The binder covers a mostly helical face of a DNA-binding helix-turn-helix protein from Bifidobacterium. The face takes in a long N-terminal helix, the turn that follows it and a neighbouring stretch rich in arginine and tyrosine.

Target sequence: MTFQESLSKAIELQRVRLGVSVAEFAERLGITRQYYYELRQNKTLWKIDDLGKIAEALELESVWTLLDMAKHESGLVQNLAV

Starting antibody Fv: VH: QVQLQESGPGLVKPSETLSLTCTVSGGSISGSYYFWGWIRQPPGKGLEWIGSIASSGRTFYNPSLKSRVTISVDTSKNQFSLKMNSMTAADTAVYYCARIRILPLLFDDGRVGIEFVYWGQGTLVTVSS VL: QSALTQPPSVSGAPGQRVAISCTGSSAWNGDDFIVHWYQQLPRTAPKLLIYGNNERPSGVPDRFSGSQSGTSASLVITGLQPEDEADYFCQSWDDDSLIIVFGTGTKVTVL

Co-folded model of the target and the binder:
């Protein structure tokens, strides 16, 4: 699993946990819904310079919280609880 | 093991409000990993999702029911609840509570799953005049 | 309105194969269509049977399998057993709004 794939999984997981629609999330990021789907599908890449904006849109305390989530997604196979 | 149990009246008069509570045991409602949901099933018919609530308090409702449904959480009692106003005979059903898992799927499309893993045993609510 | 249509019933003899379709209305986007399946034995709560189109939870026999193409999904039961007589429901959700939809349900009868 690439870093970009792990990052995309962490972002989508947090978006869903917050209950934020794709339309609203894309608006928070200043992108289109279609561009978000391309990022989630790893057809295009998340930019490093945007990580702060992404963490803010996900209501996370910091970029480092987001990166920690991406690290967990790279190591997790399934079940967060039984 | 996590267990869910519905409680509340089995009989409701037309136009009155249904109030059901789901008690969670063997695990905590607190946490960012689950939604908590209500589903109903009229006798001999299919499943209908009523709504869900995240531990943060954000709610999601079936659009056909949204105007008369409220779901809430009481973390101190480890419970979540359903209120449904203006009950009619069409609302007669078995009502289930459930814990909803939000889990990254194994394929590389970035999607997460939203699935009902733990269900209560269900409680029949009859609406009669 | 987003709907998931299933045949009302299917039947088979013990040992046979049955398939249950789950077809999304035109409101679904086939590029983002993911389906879970539930088994409901008589007078019991539903049980998660298949998730993510084709993943089996622990304890589900490998004679149950799932697939998806476009806005259609299928649950296949091979080696049909008497205990498989139950109602089966598909479930999906709208990727954007997170609204959840269950299929109309299919009764499987073992002859």

Binder residues are marked HC (heavy chain) or LC (light chain), and unmarked residues belong to the target. Numbering runs sequentially along each chain. All structures and effects come from comparing predicted complexes, and none is measured. Each mutant is made from the baseline, the best design so far, and its mutations carry forward only if it improves on that baseline.

HC Pro104Phe changes a CDR-H3 proline that rests against Leu13 and Glu73. Predicted binding is sharply reduced. The phenylalanine lies on Lys9 and Glu12 instead, the binder shifts, and the backbone of HC Leu105 loses its hydrogen bond to Lys9. The small, rigid proline probably holds a loop shape that the bulky ring disturbs.

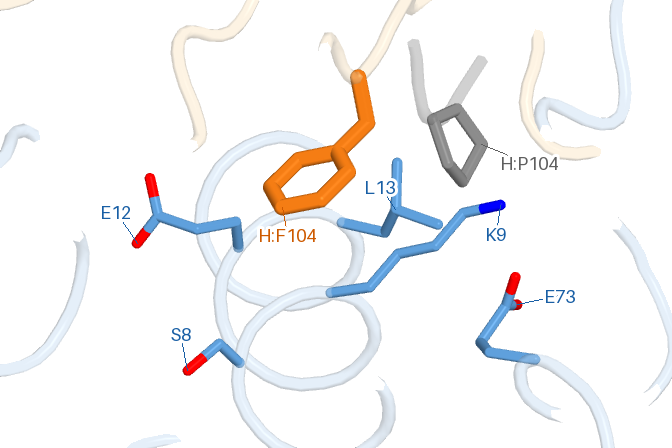
HC Pro104Phe near Lys9, Glu12, Leu13 and Glu73, with the old side chain in gray, the new one in orange and target residues in blue. The close-ups each come from a single predicted structure, whose polar contacts are dashed; the description keeps to bonds found in a majority of the models.

HC Phe35Ile replaces a CDR-H1 ring that packs against Val16 and Arg17. Predicted affinity falls. Isoleucine only grazes those residues, which suggests that this position needs a side chain with enough reach to meet the end of the helix.

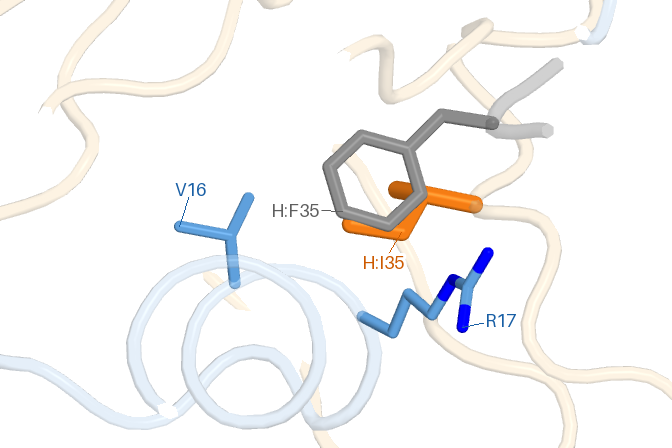
HC Phe35Ile beside Val16 and Arg17.

LC Asn29Phe alters a CDR-L1 residue with no consistent hold on the target. Predicted binding is essentially unchanged, and the baseline stays. The ring finds no steady partner either. Elsewhere, LC Asp32 loses a salt bridge to Arg40 and HC Arg58 comes to rest on Val20, with little net effect.

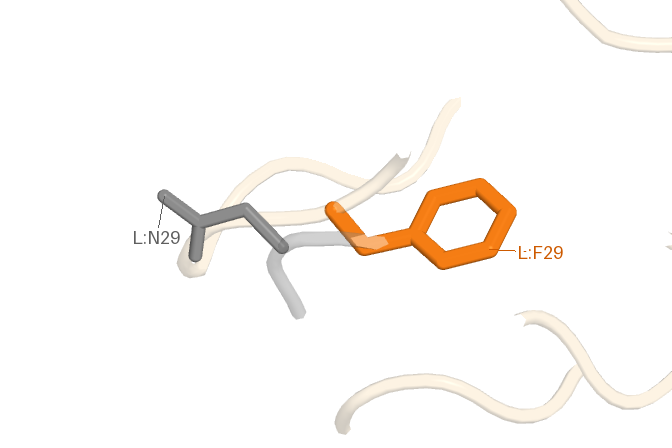
LC Asn29Phe, with the old binder overlaid on the new pose and no target residue near enough to draw.

In HC Arg111Gln + LC Leu98Tyr, the original arginine brushes Glu12 and Arg40, while the CDR-L3 leucine sits on Val16 and Gly19. This mutant is expected to be a much weaker binder. The glutamine makes no lasting contact. The tyrosine stays on Gly19 and hydrogen-bonds to Arg15 and the Val20 backbone, but gives up Val16. Lost nonpolar packing or the missing charge could be responsible, and the pair does not separate them.

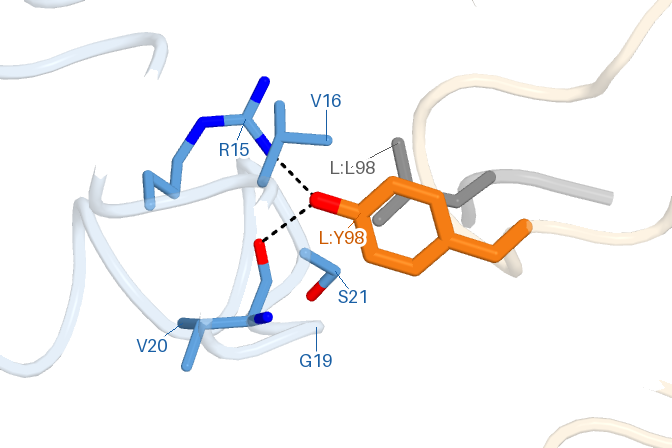
LC Leu98Tyr among Arg15, Val16, Gly19, Val20 and Ser21.

HC Phe60Tyr adds a hydroxyl to the CDR-H2 ring lying over Gly19. Predicted binding is reduced. The tyrosine keeps that packing and gains a hydrogen bond to the Gly19 backbone, but HC Phe35 comes off Arg17 and contacts with the C-terminal Val82 disappear. The new bond may not repay the cost of taking a hydroxyl out of water and adjusting the fit around it.

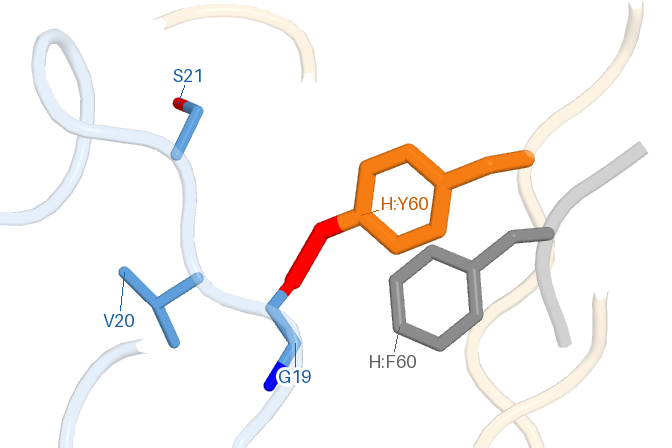
HC Phe60Tyr at the turn formed by Gly19, Val20 and Ser21.

HC Arg99Tyr removes a CDR-H3 side chain that hydrogen-bonds to the Val82 backbone. The result is expected to be a weaker binder. Tyrosine does not engage the target, and HC Tyr118 also lets go of Val82. A flexible, positively charged arginine is probably a better match for the end of the target chain.

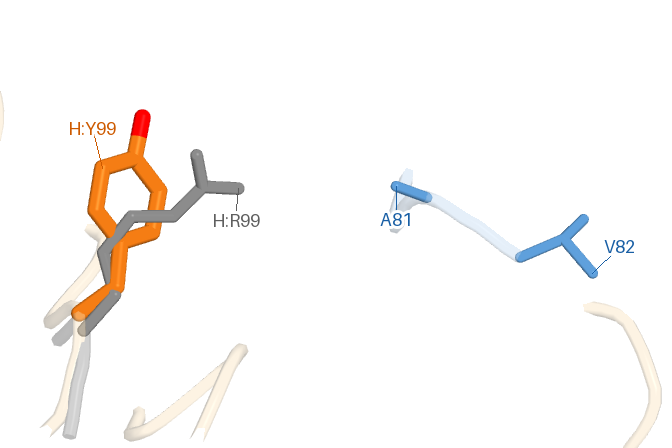
HC Arg99Tyr near Ala81 and Val82.

HC Phe35Ala + HC Pro104Arg replaces both the ring on Val16 and Arg17 and the proline on Leu13 and Glu73. Predicted affinity drops. Alanine is too short to keep a steady contact. The arginine forms a salt bridge with Glu73, but it leaves Leu13 and lies against the like-charged Lys9. Either mutation could account for the decline.

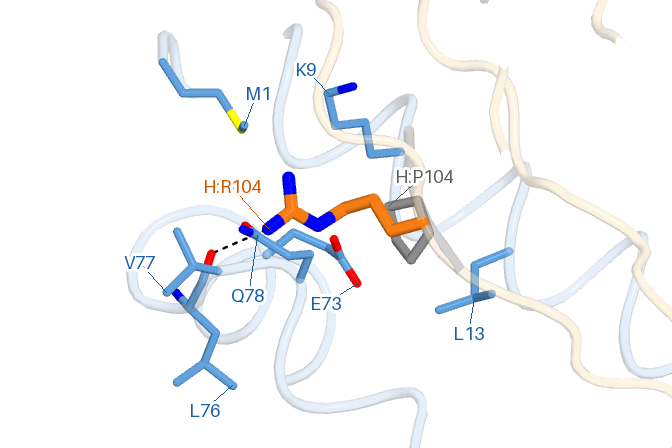
HC Pro104Arg with Lys9, Leu13 and Glu73 among the surrounding target residues.

HC Arg111Ile puts a branched, nonpolar residue in place of the arginine that lightly touches Glu12 and Arg40. Predicted binding is greatly reduced, and the placement of the binder is too uncertain to read new contacts from. The arginine's slight contacts do not explain so large an effect. It may support the loop's shape or charge balance, which would also fit the result for the mutant containing HC Arg111Gln.

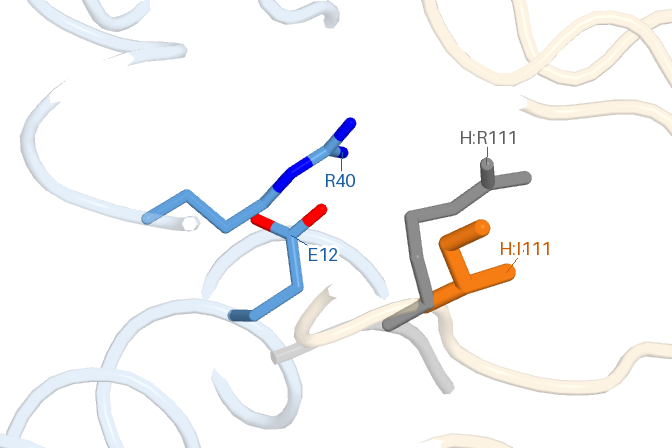
HC Arg111Ile near Glu12 and Arg40.

HC Tyr34Lys changes a CDR-H1 residue that only skims Ala81. Predicted affinity falls. Lysine makes no stable contact, while HC Phe35 loses Val16 and HC Pro104 loses Leu13. The effect looks indirect, so the tyrosine may help to position the residues that meet the helix.

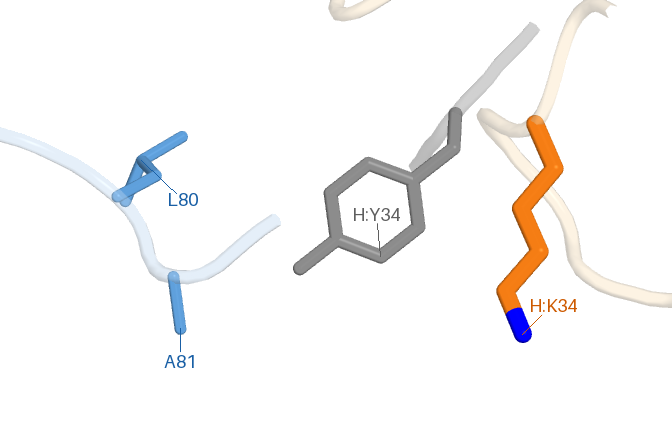
HC Tyr34Lys near Leu80 and Ala81.

HC Phe35Arg exchanges the ring on Val16 and Arg17 for a long, charged side chain. Predicted binding is improved, and this mutant becomes the baseline. The arginine hydrogen-bonds to the Val16 backbone. Carbonyls at the C-terminal end of a helix often lack partners, and arginine probably has the length and the donor groups to cap this one, which isoleucine and alanine lack. The wider interface changes too: LC Asp32 gains a salt bridge to Arg33, HC Arg58 now bonds to the turn, and HC Arg99 releases Val82.

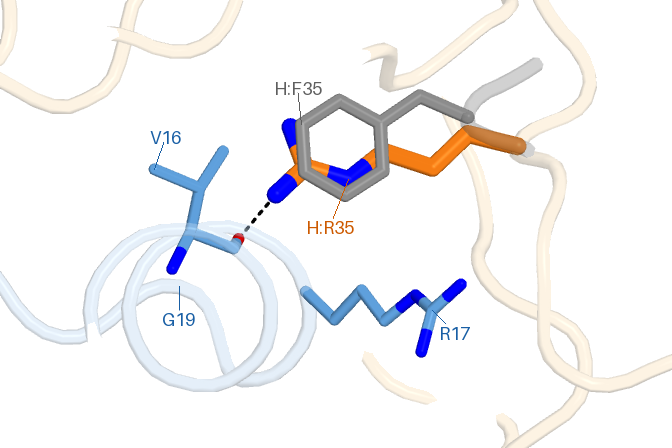
HC Phe35Arg beside Val16, Arg17 and Gly19.

HC Ile102Thr + LC Asp95Glu alters an isoleucine packed on Val16 and Arg17, together with a CDR-L3 aspartate that pairs with Arg15 and hydrogen-bonds to the Val22 backbone. Predicted affinity falls steeply. Threonine merely grazes Leu13. Glutamate keeps the Arg15 salt bridge, but trades the Val22 bond for packing and approaches the like-charged Glu12. Both mutations are chemically modest, so at least one of these sites seems to demand a close fit.

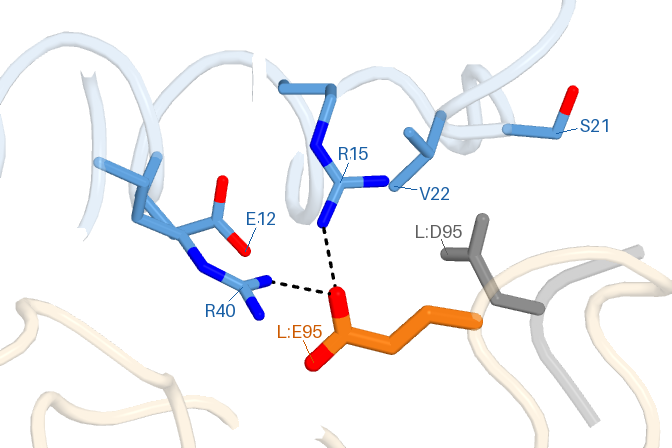
LC Asp95Glu among Glu12, Arg15, Ser21, Val22 and Arg40.

HC Arg58Phe replaces the CDR-H2 arginine that packs on Gly19 and hydrogen-bonds to the backbone of Leu18 and Gly19. A far weaker binder is expected. Phenylalanine still covers Gly19 but cannot donate hydrogen bonds. The pose moves, HC Arg35 loses its bond to Val16, and HC Phe60 leaves Gly19. The arginine likely anchors the heavy chain on the turn.

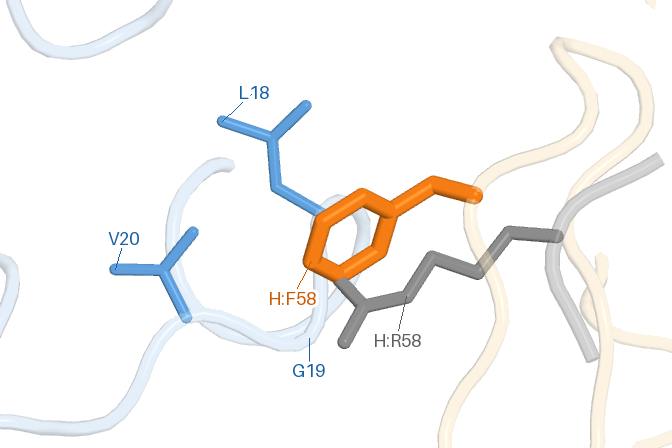
HC Arg58Phe next to Leu18, Gly19 and Val20.

HC Arg58His + LC Asp31Pro changes the same arginine along with a CDR-L1 aspartate, which lies on Tyr37 and bonds through its backbone to Arg40. Predicted binding is strongly reduced. Histidine hardly reaches Leu18, and proline only brushes Gln41. The binder shifts, breaking the LC Asn29 bond to Tyr37 and the LC Asp32 salt bridge to Arg33. Losing the arginine's reach fits the phenylalanine result, though the proline may also distort its own loop.

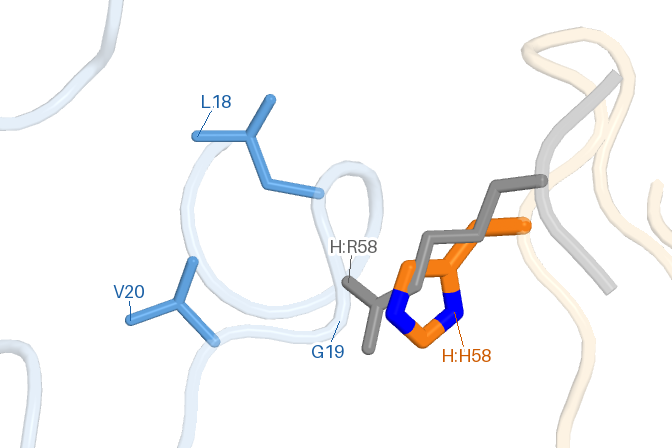
HC Arg58His near Leu18, Gly19 and Val20.

HC Ile114Val + LC Asp32Phe shortens a CDR-H3 side chain resting on Val16 and replaces an aspartate close to Glu12. That aspartate forms salt bridges with Arg33 and Arg40, and both packs against and hydrogen-bonds to Tyr37. Predicted affinity drops substantially. Valine scarcely meets Val16, and the phenylalanine lies across Tyr37, Arg40 and Gln41 in a shifted pose. Ring packing is probably a poor substitute for charge pairing here, although the valine may share the blame.

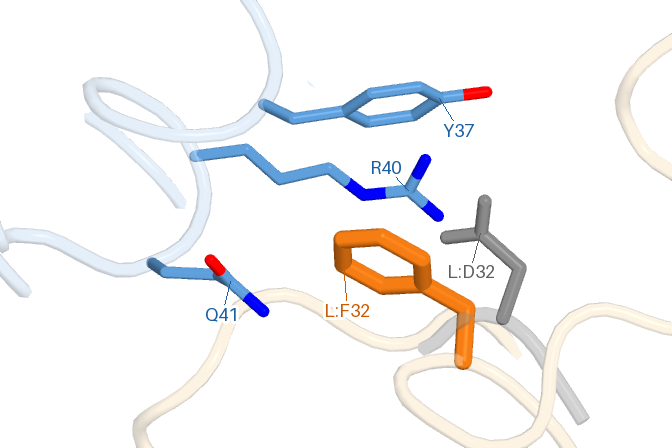
LC Asp32Phe beside Tyr37, Arg40 and Gln41, with the old binder overlaid on the new pose.

LC Asp32Pro changes only the aspartate that links Arg33, Tyr37 and Arg40. This mutant is expected to be a weaker binder. Proline has no steady contact, and LC Asn29 loses its bond to Tyr37. LC Asp31 picks up a salt bridge to Arg40, which may partly compensate. Both replacements at LC position 32 point to a need for negative charge, though proline also constrains the backbone.

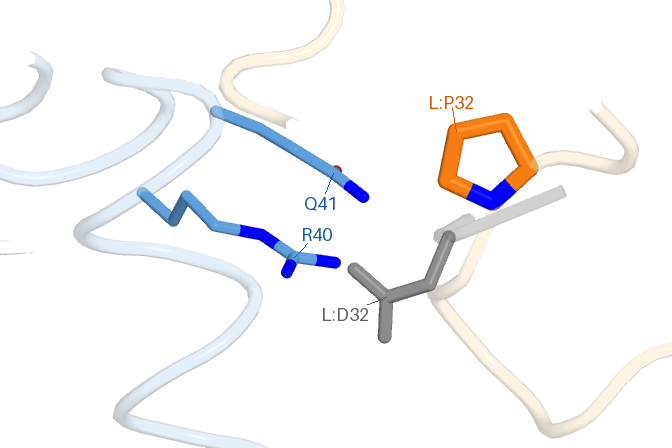
LC Asp32Pro near Arg40 and Gln41, with the old binder overlaid on the new pose.

HC Gly110Ala + LC Asp31Glu modifies a CDR-H3 glycine in faint contact with Lys9, Glu12 and Arg40, and the aspartate that lies on Tyr37 and makes a backbone bond to Arg40. Predicted affinity rises, and both mutations join the baseline. Alanine packs against Ser8 and Lys9 and forms a backbone-to-backbone hydrogen bond with Arg40. Glutamate keeps the old contacts and adds a hydrogen bond to Gln41. The methyl group may fill a gap and steady its loop, while the longer acid extends the light chain's reach, but their separate contributions are unknown.

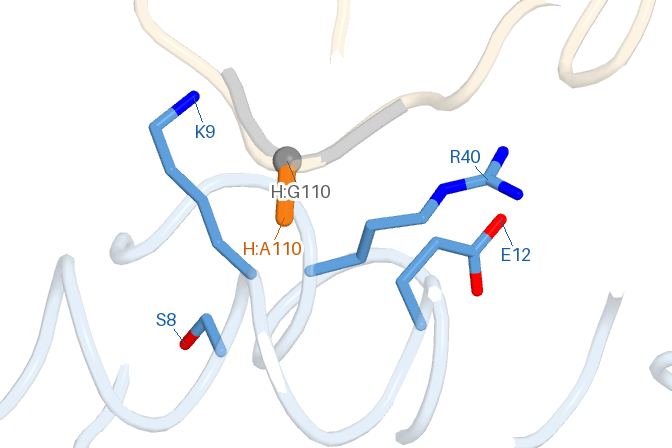
HC Gly110Ala among Ser8, Lys9, Glu12 and Arg40.

The best design overall is HC Phe35Arg + HC Gly110Ala + LC Asp31Glu. It is expected to be a much stronger binder than the starting Fv, and its interface is modelled with confidence.

Final sequence: VH: QVQLQESGPGLVKPSETLSLTCTVSGGSISGSYYRWGWIRQPPGKGLEWIGSIASSGRTFYNPSLKSRVTISVDTSKNQFSLKMNSMTAADTAVYYCARIRILPLLFDDARVGIEFVYWGQGTLVTVSS VL: QSALTQPPSVSGAPGQRVAISCTGSSAWNGEDFIVHWYQQLPRTAPKLLIYGNNERPSGVPDRFSGSQSGTSASLVITGLQPEDEADYFCQSWDDDSLIIVFGTGTKVTVL

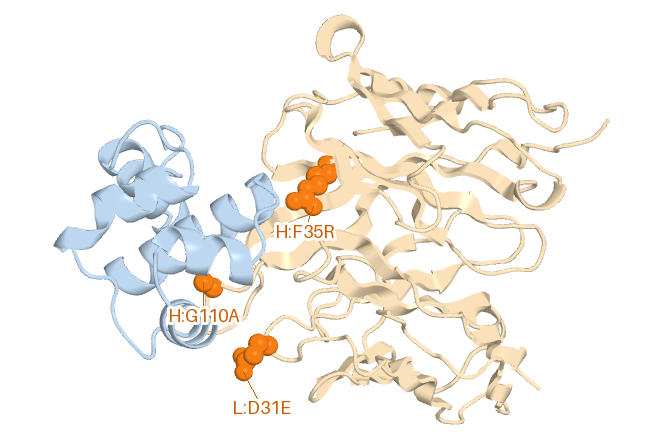
The whole final complex, with the target in pale blue, the binder in pale orange and the side chains that differ from the start as orange spheres.

The predictions favor long hydrogen-bond donors at the end of the target's first helix and the turn beyond it. Arginines at HC positions 35 and 58 supply these to the backbone of Val16, Leu18 and Gly19, and they have the clearest support from single mutations. Beside them, Leu13, Val16 and Gly19 suit closely fitted nonpolar residues: HC Pro104, HC Ile102, HC Val112, HC Ile114, HC Phe60 and LC Leu98.

The target's basic patch favors light-chain acids, with LC Asp32 at Arg33 and Arg40, LC Asp95 at Arg15 and LC Asp96 at Arg33. Alanine at HC position 110, against Ser8 and Lys9, and glutamate at LC position 31, against Tyr37 and Gln41, are favored as a pair.

The predictions argue against shortening the side chains that reach Val16, putting bulk at HC position 104, or replacing HC Arg58 or LC Asp32 with a ring. They also favor keeping HC Tyr34 and HC Arg111, which seem to matter more than their light contacts in the starting design suggest.